# Fitting a minibinder to a fungal cyclin-dependent kinases regulatory subunit

A tyrosine in a surface loop marked this site on the target, the cyclin-dependent kinases regulatory subunit from Ascomycota. Beside its ring lay strands carrying aromatic and aliphatic side chains, with acidic residues around the edges. A 92-residue minibinder was set against this surface and edited one position at a time. All structures and binding effects described here were predicted by computation, and none was measured in an experiment.

Target sequence: MATTAKNTAALVSSPPSRKNARSVRSLTDAERARLEEFAELIHYSPRYSDDSHEYRHVMLPKQMLKVIPKEYFDGDTGTLKILYEEEWRGLGITQSLGWEHYETHVPEPWILLFRRSK

Starting binder sequence: QLIALISLDAAEQREVLGMTTEEGVEFLLENFPGVRAFNDREAVMYVFFLIKPLLRSSPAPNRHFKFTLDEDGFVSVREISEEEYERLAREQ

In silico complex, binder last:
Amino acid sequence: MATTAKNTAALVSSPPSRKNARSVRSLTDAERARLEEFAELIHYSPRYSDDSHEYRHVMLPKQMLKVIPKEYFDGDTGTLKILYEEEWRGLGITQSLGWEHYETHVPEPWILLFRRSK
Amino acid sequence: QLIALISLDAAEQREVLGMTTEEGVEFLLENFPGVRAFNDREAVMYVFFLIKPLLRSSPAPNRHFKFTLDEDGFVSVREISEEEYERLAREQ
């Protein structure tokens, strides 16, 4: 998917203050069923850090992107939007409390970037 | 533990933000001897992913980072001043 230069900066994670927050988009039972078969194929990196956060990336199988709801994607960049916890847990990503999806990786949309406060 | 020092000018900062993972790893290996010394391509990938959010903060003409790879295989980063970068570079 080609990246549009105009919209890449708009998809960078914002501070918690929100003026245009979107609603959680819950999965249907049919969507959950289609996604469930991929759960065992999800890859989780080890953690890495800076002074204030731990980080991890999660890699989805590329075929999984075809069954993720279109509403979870940014139409301008082709990457996943920043997902709420309910949403990424619904995809089958399993990790402890406190992790947030904080950053998109536009060139490789199957890679999700997470962080957690230390 | 191993230490890698990275310095990026404004153009390099912009370029890194647009790189694929493979491009980012190759860029780091090509340009930074301390990163090559990790001898651990996965660790270099973590360096690349740690830099990205830091570069999206308020930019400066040159930015300097100290990365460490500890004995347990964990990578961490700290942004450092130009003076600290130069001091550490002399010590290596």

In the starting model, the binder's helix 4 lay across that tyrosine, Tyr48, and the neighbouring strands. The binder's strand 3 made backbone hydrogen bonds with target Ser49, while binder Thr20 and Thr21 met target Glu108. Each variant was compared with the parent, meaning the best design up to that point.

## Helix 4 against the target's strands

The first edit, F49I in helix 4, was predicted to weaken binding greatly. In the parent, binder Phe49 rested against target Tyr48, His57, His105, Ile111 and Leu113, a patch of rings and hydrocarbon side chains. With isoleucine there, the binder could not be placed on the target with confidence, so there were no new contacts to read.

Isoleucine is hydrophobic too, but it is shorter and branches close to the backbone. The patch probably needed the reach and flat face of a ring as well as a nonpolar surface. Phe49 stayed.

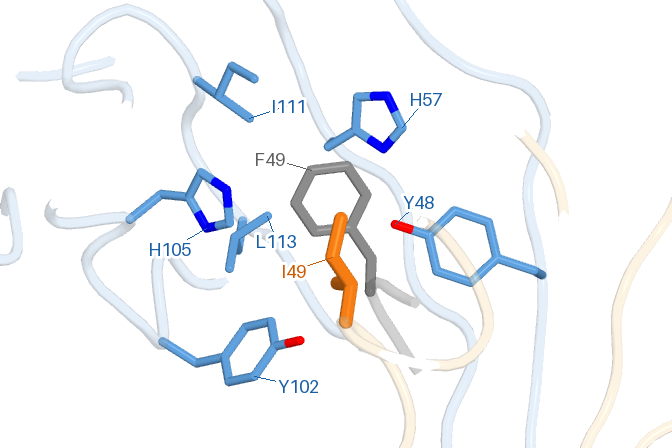
F49I, with the old side chain in gray, the new one in orange, and target Tyr48, His57, Tyr102, His105, Ile111 and Leu113 in blue. These views use one predicted model apiece and draw its polar contacts as dashes; only those that persist from model to model count as bonds in the text.

With Y46Q, one turn earlier in the helix, the modelled interaction got much stronger. Binder Tyr46 had touched target Pro46, Tyr48 and His57, whereas the glutamine kept only Tyr48. Further along, binder Pro53 gained a contact with target Tyr55, and binder Lys52 lost one with target His105.

A residue can touch more of the target and still be the poorer fit. One reading is that the bulky ring had held the helix in a less favourable position, and that the slimmer, flexible amide let it settle. This variant became the parent.

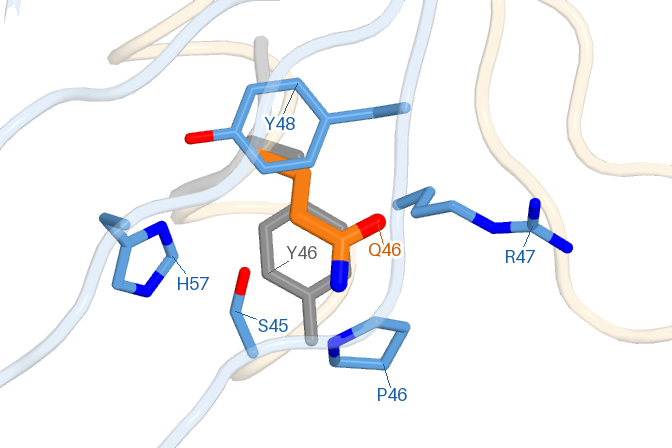
Y46Q beside target Ser45, Pro46, Arg47, Tyr48 and His57.

Adding a hydroxyl through F49Y was predicted to impair binding. The tyrosine kept the phenylalanine's contacts with target Tyr48, His57, Ile111 and Leu113 but lost His105, and binder Thr20 came away from target Pro107. A hydroxyl gives up its bonds to water when it is buried, and this one found no hydrogen bond on the target in return, which may have been the cost. The edit was dropped.

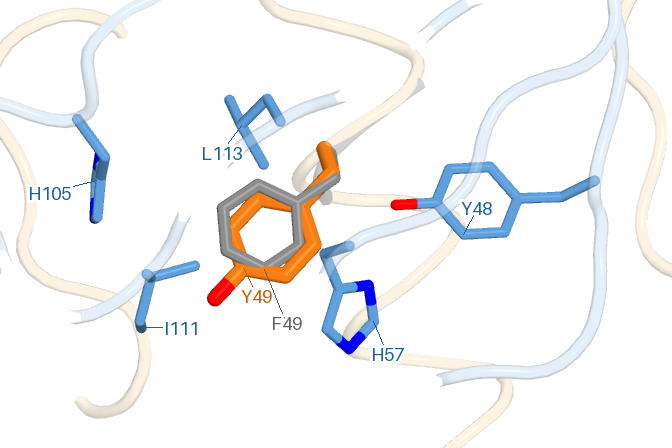
F49Y among target Tyr48, His57, His105, Ile111 and Leu113.

At the next helix position, L50E was far inferior by the score. Binder Leu50 had nestled against target Tyr48, Ser49 and Tyr55, and the glutamate variant gave no reliable model of the complex. A carboxylate is costly to strip of water, and this one would have sat by tyrosine rings and near the acidic target Asp50. Both features plausibly counted against it, and the parent kept its leucine.

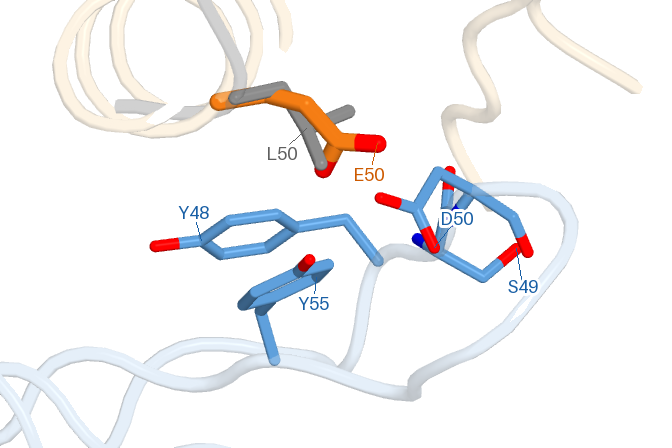
L50E with target Tyr48, Ser49, Asp50 and Tyr55.

## Strand 3 and the middle of helix 4

V77H, in the binder's strand 3, was predicted to diminish binding sharply. Like the valine, the histidine made a backbone hydrogen bond with target Ser49 and lay against target Asp50. The differences appeared elsewhere: binder Thr20, Leu50 and Pro53 lost their respective contacts with target Pro107, Ser49 and Tyr55. Meanwhile binder Lys52 touched and hydrogen-bonded to target His105, and Pro53 met target Glu103.

The local contacts did not explain the loss, although the distant changes suggested that the larger side chain had shifted the whole binder. Val77 was retained.

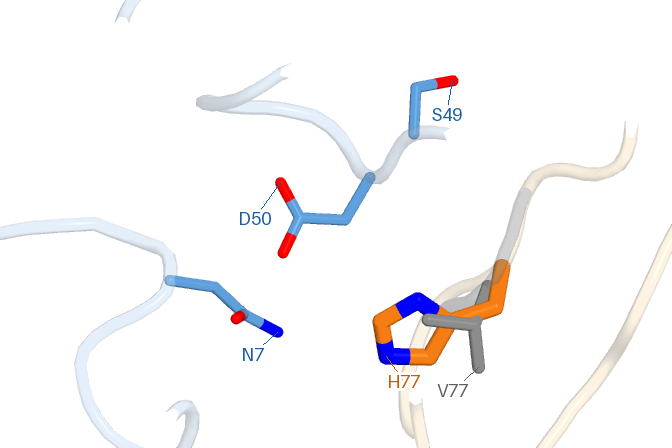
V77H near target Asn7, Ser49 and Asp50, with the old binder laid onto the new pose.

The modelled interaction also got weaker with V75G, on the same strand. The backbone hydrogen bond to target Ser49 survived, as it needs no side chain, and binder Thr21 and Lys52 both gained hydrogen bonds to target His105. The cause may therefore have lain within the binder. Valine favours an extended strand, whereas glycine is flexible and could have loosened the segment that presents this backbone to the target. The edit was not kept.

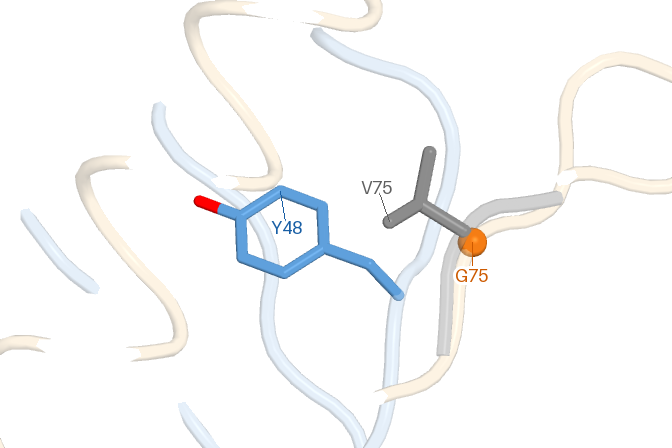
V75G and target Tyr48, with the old binder laid onto the new pose.

Back in helix 4, F49D was predicted to impair binding severely. The parent's ring had covered the patch around target Ile111 and Leu113, but with aspartate no trustworthy arrangement of the two proteins emerged. This edit removed the aromatic surface and brought a short, charged group to a largely nonpolar spot, either of which could have hurt. Phenylalanine remained.

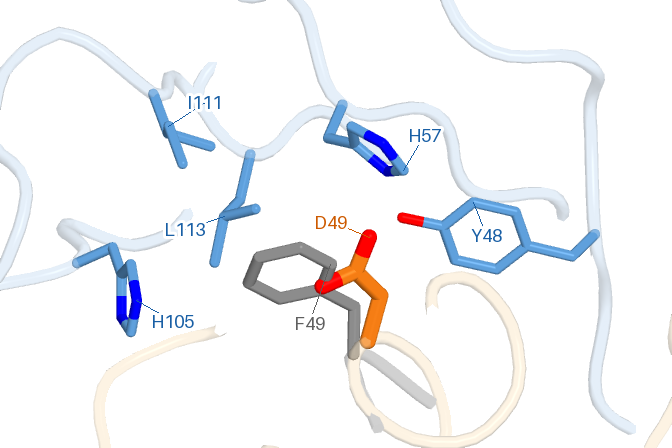
F49D laid onto the earlier design's pose, with target Tyr48, His57, His105, Ile111 and Leu113.

Q46R gave a variant that was inferior to the parent by the score. Binder Gln46 had touched target Tyr48 alone; the arginine reached target Pro46 as well, and binder Lys52 gained a salt bridge with target Glu103. Tyrosine and arginine had now both extended to that proline, and both fared worse than glutamine. This suggested that the position suited a side chain of moderate size, and Gln46 was carried forward.

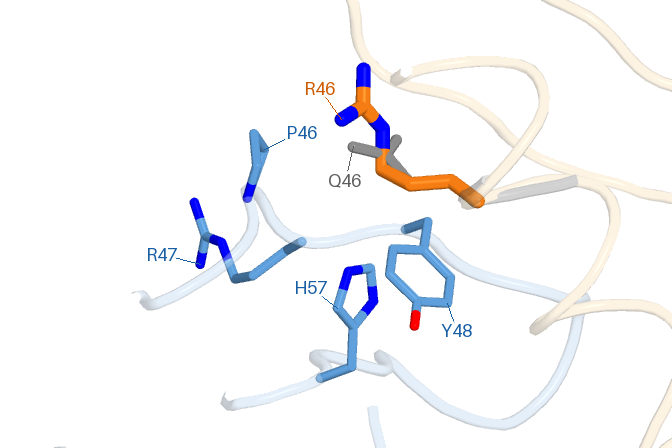
Q46R alongside target Pro46, Arg47, Tyr48 and His57.

## Around target Asp50, Glu103 and His105

L54H, later in helix 4, was predicted to strengthen binding. Binder Leu54 had only grazed target Asp50, whereas the histidine lay against it and formed a hydrogen bond with it. Leucine offers an aspartate no polar partner, while an imidazole ring can donate a hydrogen bond. With no other contact changing, that better chemical match was the likely source of the gain. The new parent carried Y46Q and L54H.

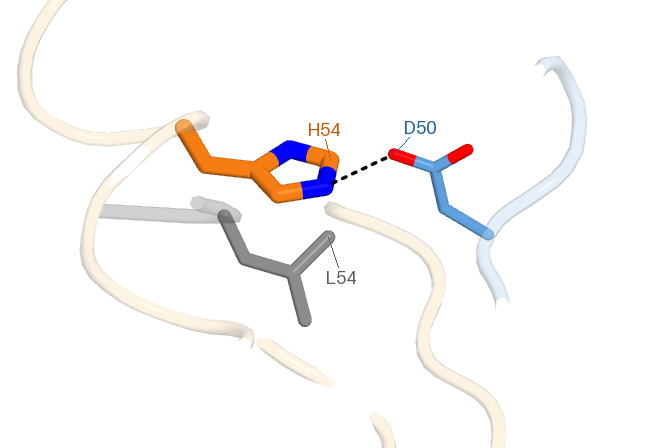
L54H next to target Asp50.

F48Y, in the same helix, was predicted to diminish binding. Binder Phe48 had leaned on target His105, but the tyrosine hardly reached it. Binder Thr20 also lost its contact with target Glu108, while binder Thr21 and Lys52 gained hydrogen bonds to His105. The hydroxyl may have displaced the ring from the histidine, and the added polar contacts apparently did not make up for that. The parent was unchanged.

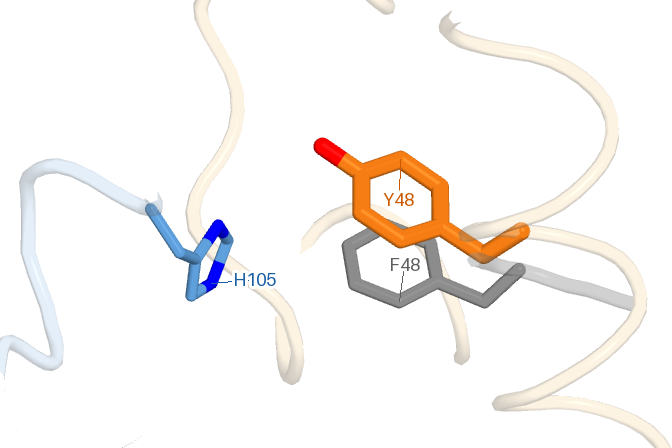
F48Y next to target His105.

When L50F enlarged the helix residue facing the target's tyrosines, the modelled interaction got weaker. The leucine had contacted target Tyr48, Ser49 and Tyr55; the phenylalanine contacted Asp50 and Tyr55. Its neighbours in the binder were affected too. Phe49 lost target Tyr48, Pro53 lost target Tyr55, and His54 lost its hydrogen bond to target Asp50.

Binder Thr21 and Lys52 again gained hydrogen bonds to target His105. The ring seemed too large for the leucine's space, levering nearby residues off their partners, and the edit was set aside.

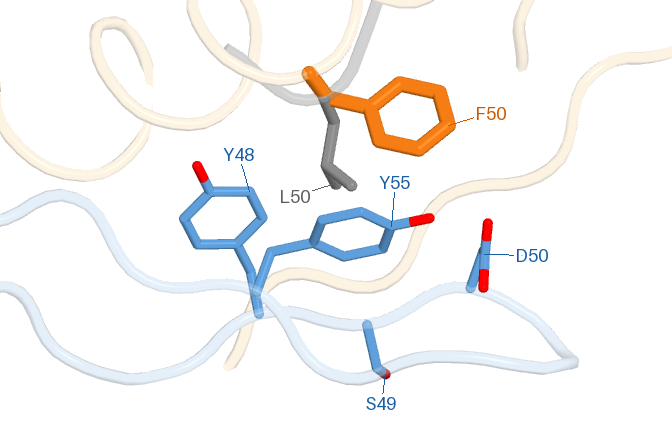
L50F with target Tyr48, Ser49, Asp50 and Tyr55.

R56M, toward the end of helix 4, was predicted to boost binding. Binder Arg56 had lain against target Glu103 and formed a salt bridge with it, and methionine kept the contact without the charge pair. Elsewhere, binder Met19 gained a backbone hydrogen bond to target His105, and binder Lys52 gained a hydrogen bond to the backbone of target Thr104.

Salt bridges near the edge of an interface are often worth little, because water already satisfies both partners. Giving this one up may have allowed a better fit along the adjoining target loop. R56M joined Y46Q and L54H in the parent.

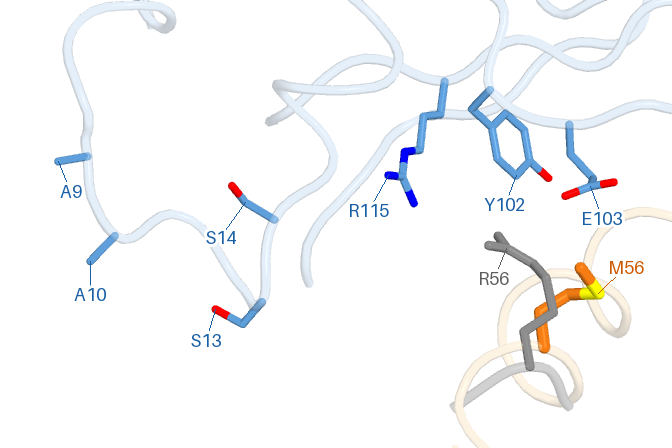
R56M with target residues including Tyr102, Glu103 and Arg115.

Tried again on this parent, L50F was predicted to weaken binding by a large margin. Of the leucine's partners on the target, the ring kept Tyr55 and lost Tyr48 and Ser49. Binder Phe49 once more parted from target Tyr48, binder Met19 lost its new bond to target His105, and binder Lys52 lost contact with target Glu103. The same disturbance of Phe49 in both backgrounds supported the idea that a ring at position 50 crowded the interface. Leu50 stayed.

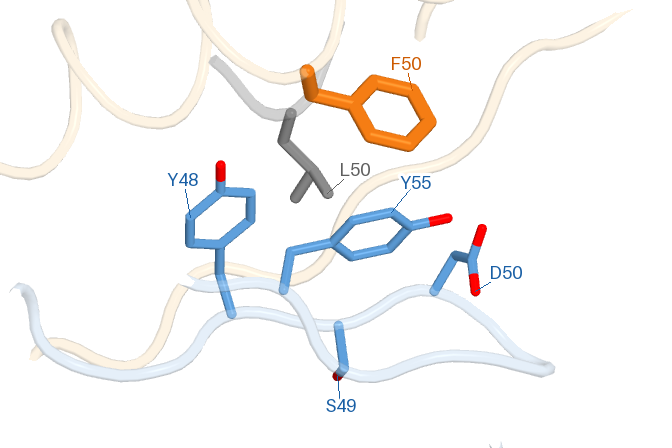
L50F in the parent carrying R56M, with target Tyr48, Ser49, Asp50 and Tyr55.

## The aromatic patch and its rim

P53M, within helix 4, left predicted binding about the same. Proline and methionine both lay against target Tyr55 and Tyr102. Other contacts were traded: binder Met45 and Lys52 gained contacts with target His57 and His105 respectively, while binder Met19, Leu50 and Lys52 lost theirs with target His105, Ser49 and Glu103. Either nonpolar side chain seemed able to cover the tyrosines, and with no clear advantage to the change, Pro53 was kept.

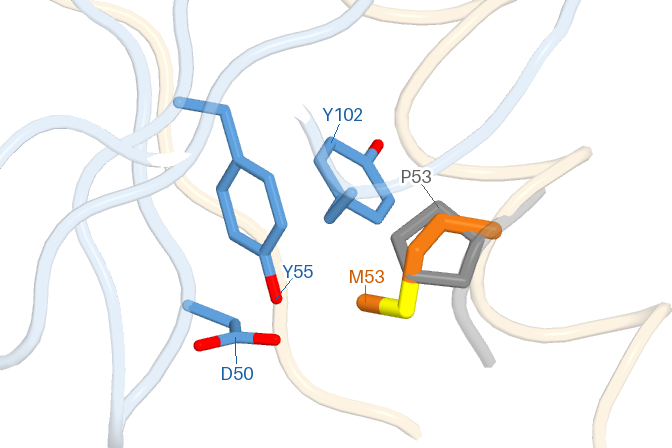
P53M beside target Asp50, Tyr55 and Tyr102.

The F74Y variant, edited in strand 3, was roughly level with the parent by the score. Both rings merely brushed target Arg47, and no other contact changed. The hydroxyl that had been costly at binder positions 48 and 49 made little difference here, probably because this ring was scarcely engaged with the target. The edit was not carried forward.

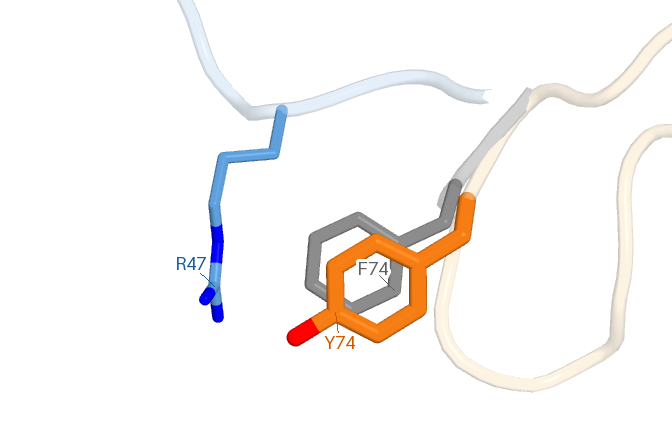
F74Y near target Arg47.

With F49W in helix 4, the modelled interaction got far weaker. Tryptophan touched the same target residues as phenylalanine: Tyr48, His57, His105, Ile111 and Leu113. However, binder Phe48 lost target His105, and binder Lys52 lost both its contact with target Glu103 and its hydrogen bond to the backbone of target Thr104. The larger indole may have propped the helix away from the surface, keeping its own partners at its neighbours' expense. Phe49 was retained.

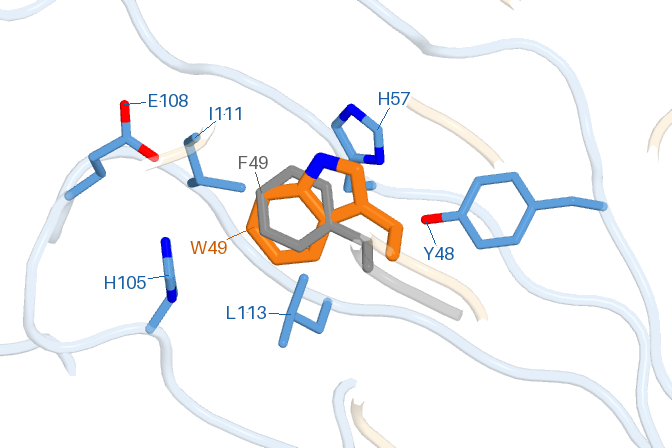
F49W among target Tyr48, His57, His105, Glu108, Ile111 and Leu113.

M45T, a turn earlier in the helix, was predicted to improve binding. Binder Met45 made only glancing contact with target His57 in the parent, and the same was true of the threonine. The contacts did not account for the gain, though a long, flexible side chain with little to rest on may have been dispensable. The edit was kept.

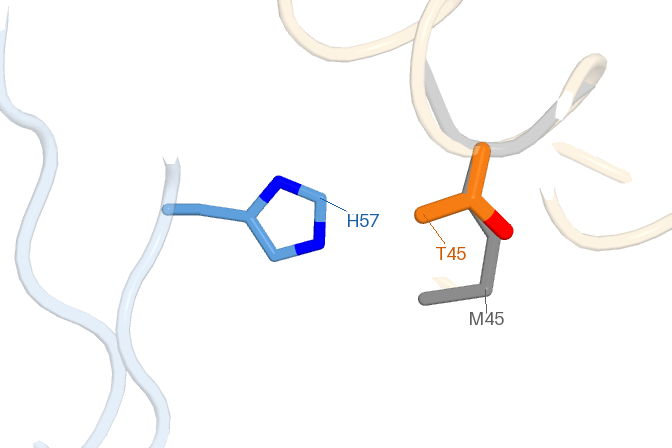
M45T and target His57, with the old binder laid onto the new pose.

## The interface as a whole

The best design combined M45T, Y46Q, L54H and R56M. It was far superior to the starting binder by the score, and its interface was predicted with confidence.

Final binder sequence: QLIALISLDAAEQREVLGMTTEEGVEFLLENFPGVRAFNDREAVTQVFFLIKPHLMSSPAPNRHFKFTLDEDGFVSVREISEEEYERLAREQ

All the retained edits lay in helix 4, on either side of the unchanged Phe48, Phe49 and Leu50. In the final model, binder Glu42 also rested on target Pro46, and binder Arg78 formed a salt bridge with target Asp51. Binder Met56 was no longer among the main contacts, consistent with an indirect benefit.

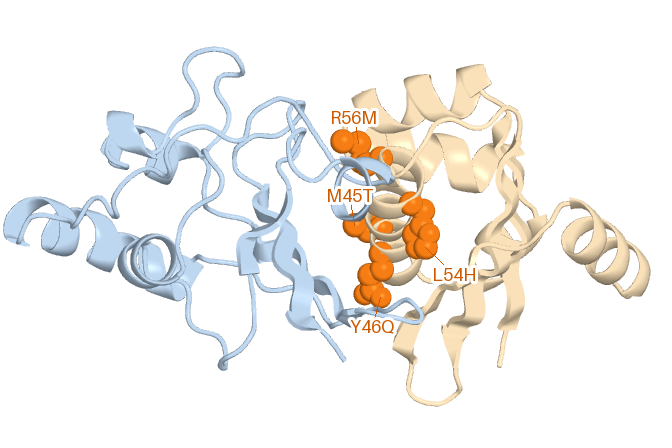
The whole final complex, with the target in pale blue, the binder in pale orange, and the side chains that differ from the start as orange spheres.

The predictions favoured a binder with a closely sized hydrophobic centre. Position 49 was best served by phenylalanine, lying on target Tyr48, His57, His105, Ile111 and Leu113; aliphatic, acidic, hydroxylated and larger replacements all fared worse. Position 50 preferred leucine to an acid or a ring, and position 48 preferred phenylalanine to tyrosine against target His105. In strand 3, which paired with the backbone of target Ser49, valine was favoured over glycine at position 75 and over histidine at position 77.

Around that centre, the predictions favoured threonine at binder position 45, a medium-sized neutral glutamine at 46, a histidine at 54 to hydrogen-bond with target Asp50, and an uncharged methionine at 56. Positions 53 and 74 tolerated the replacements tried. The changes to avoid were negative charge or extra bulk at the centre, and edits that gained peripheral hydrogen bonds while pulling the central side chains off the target.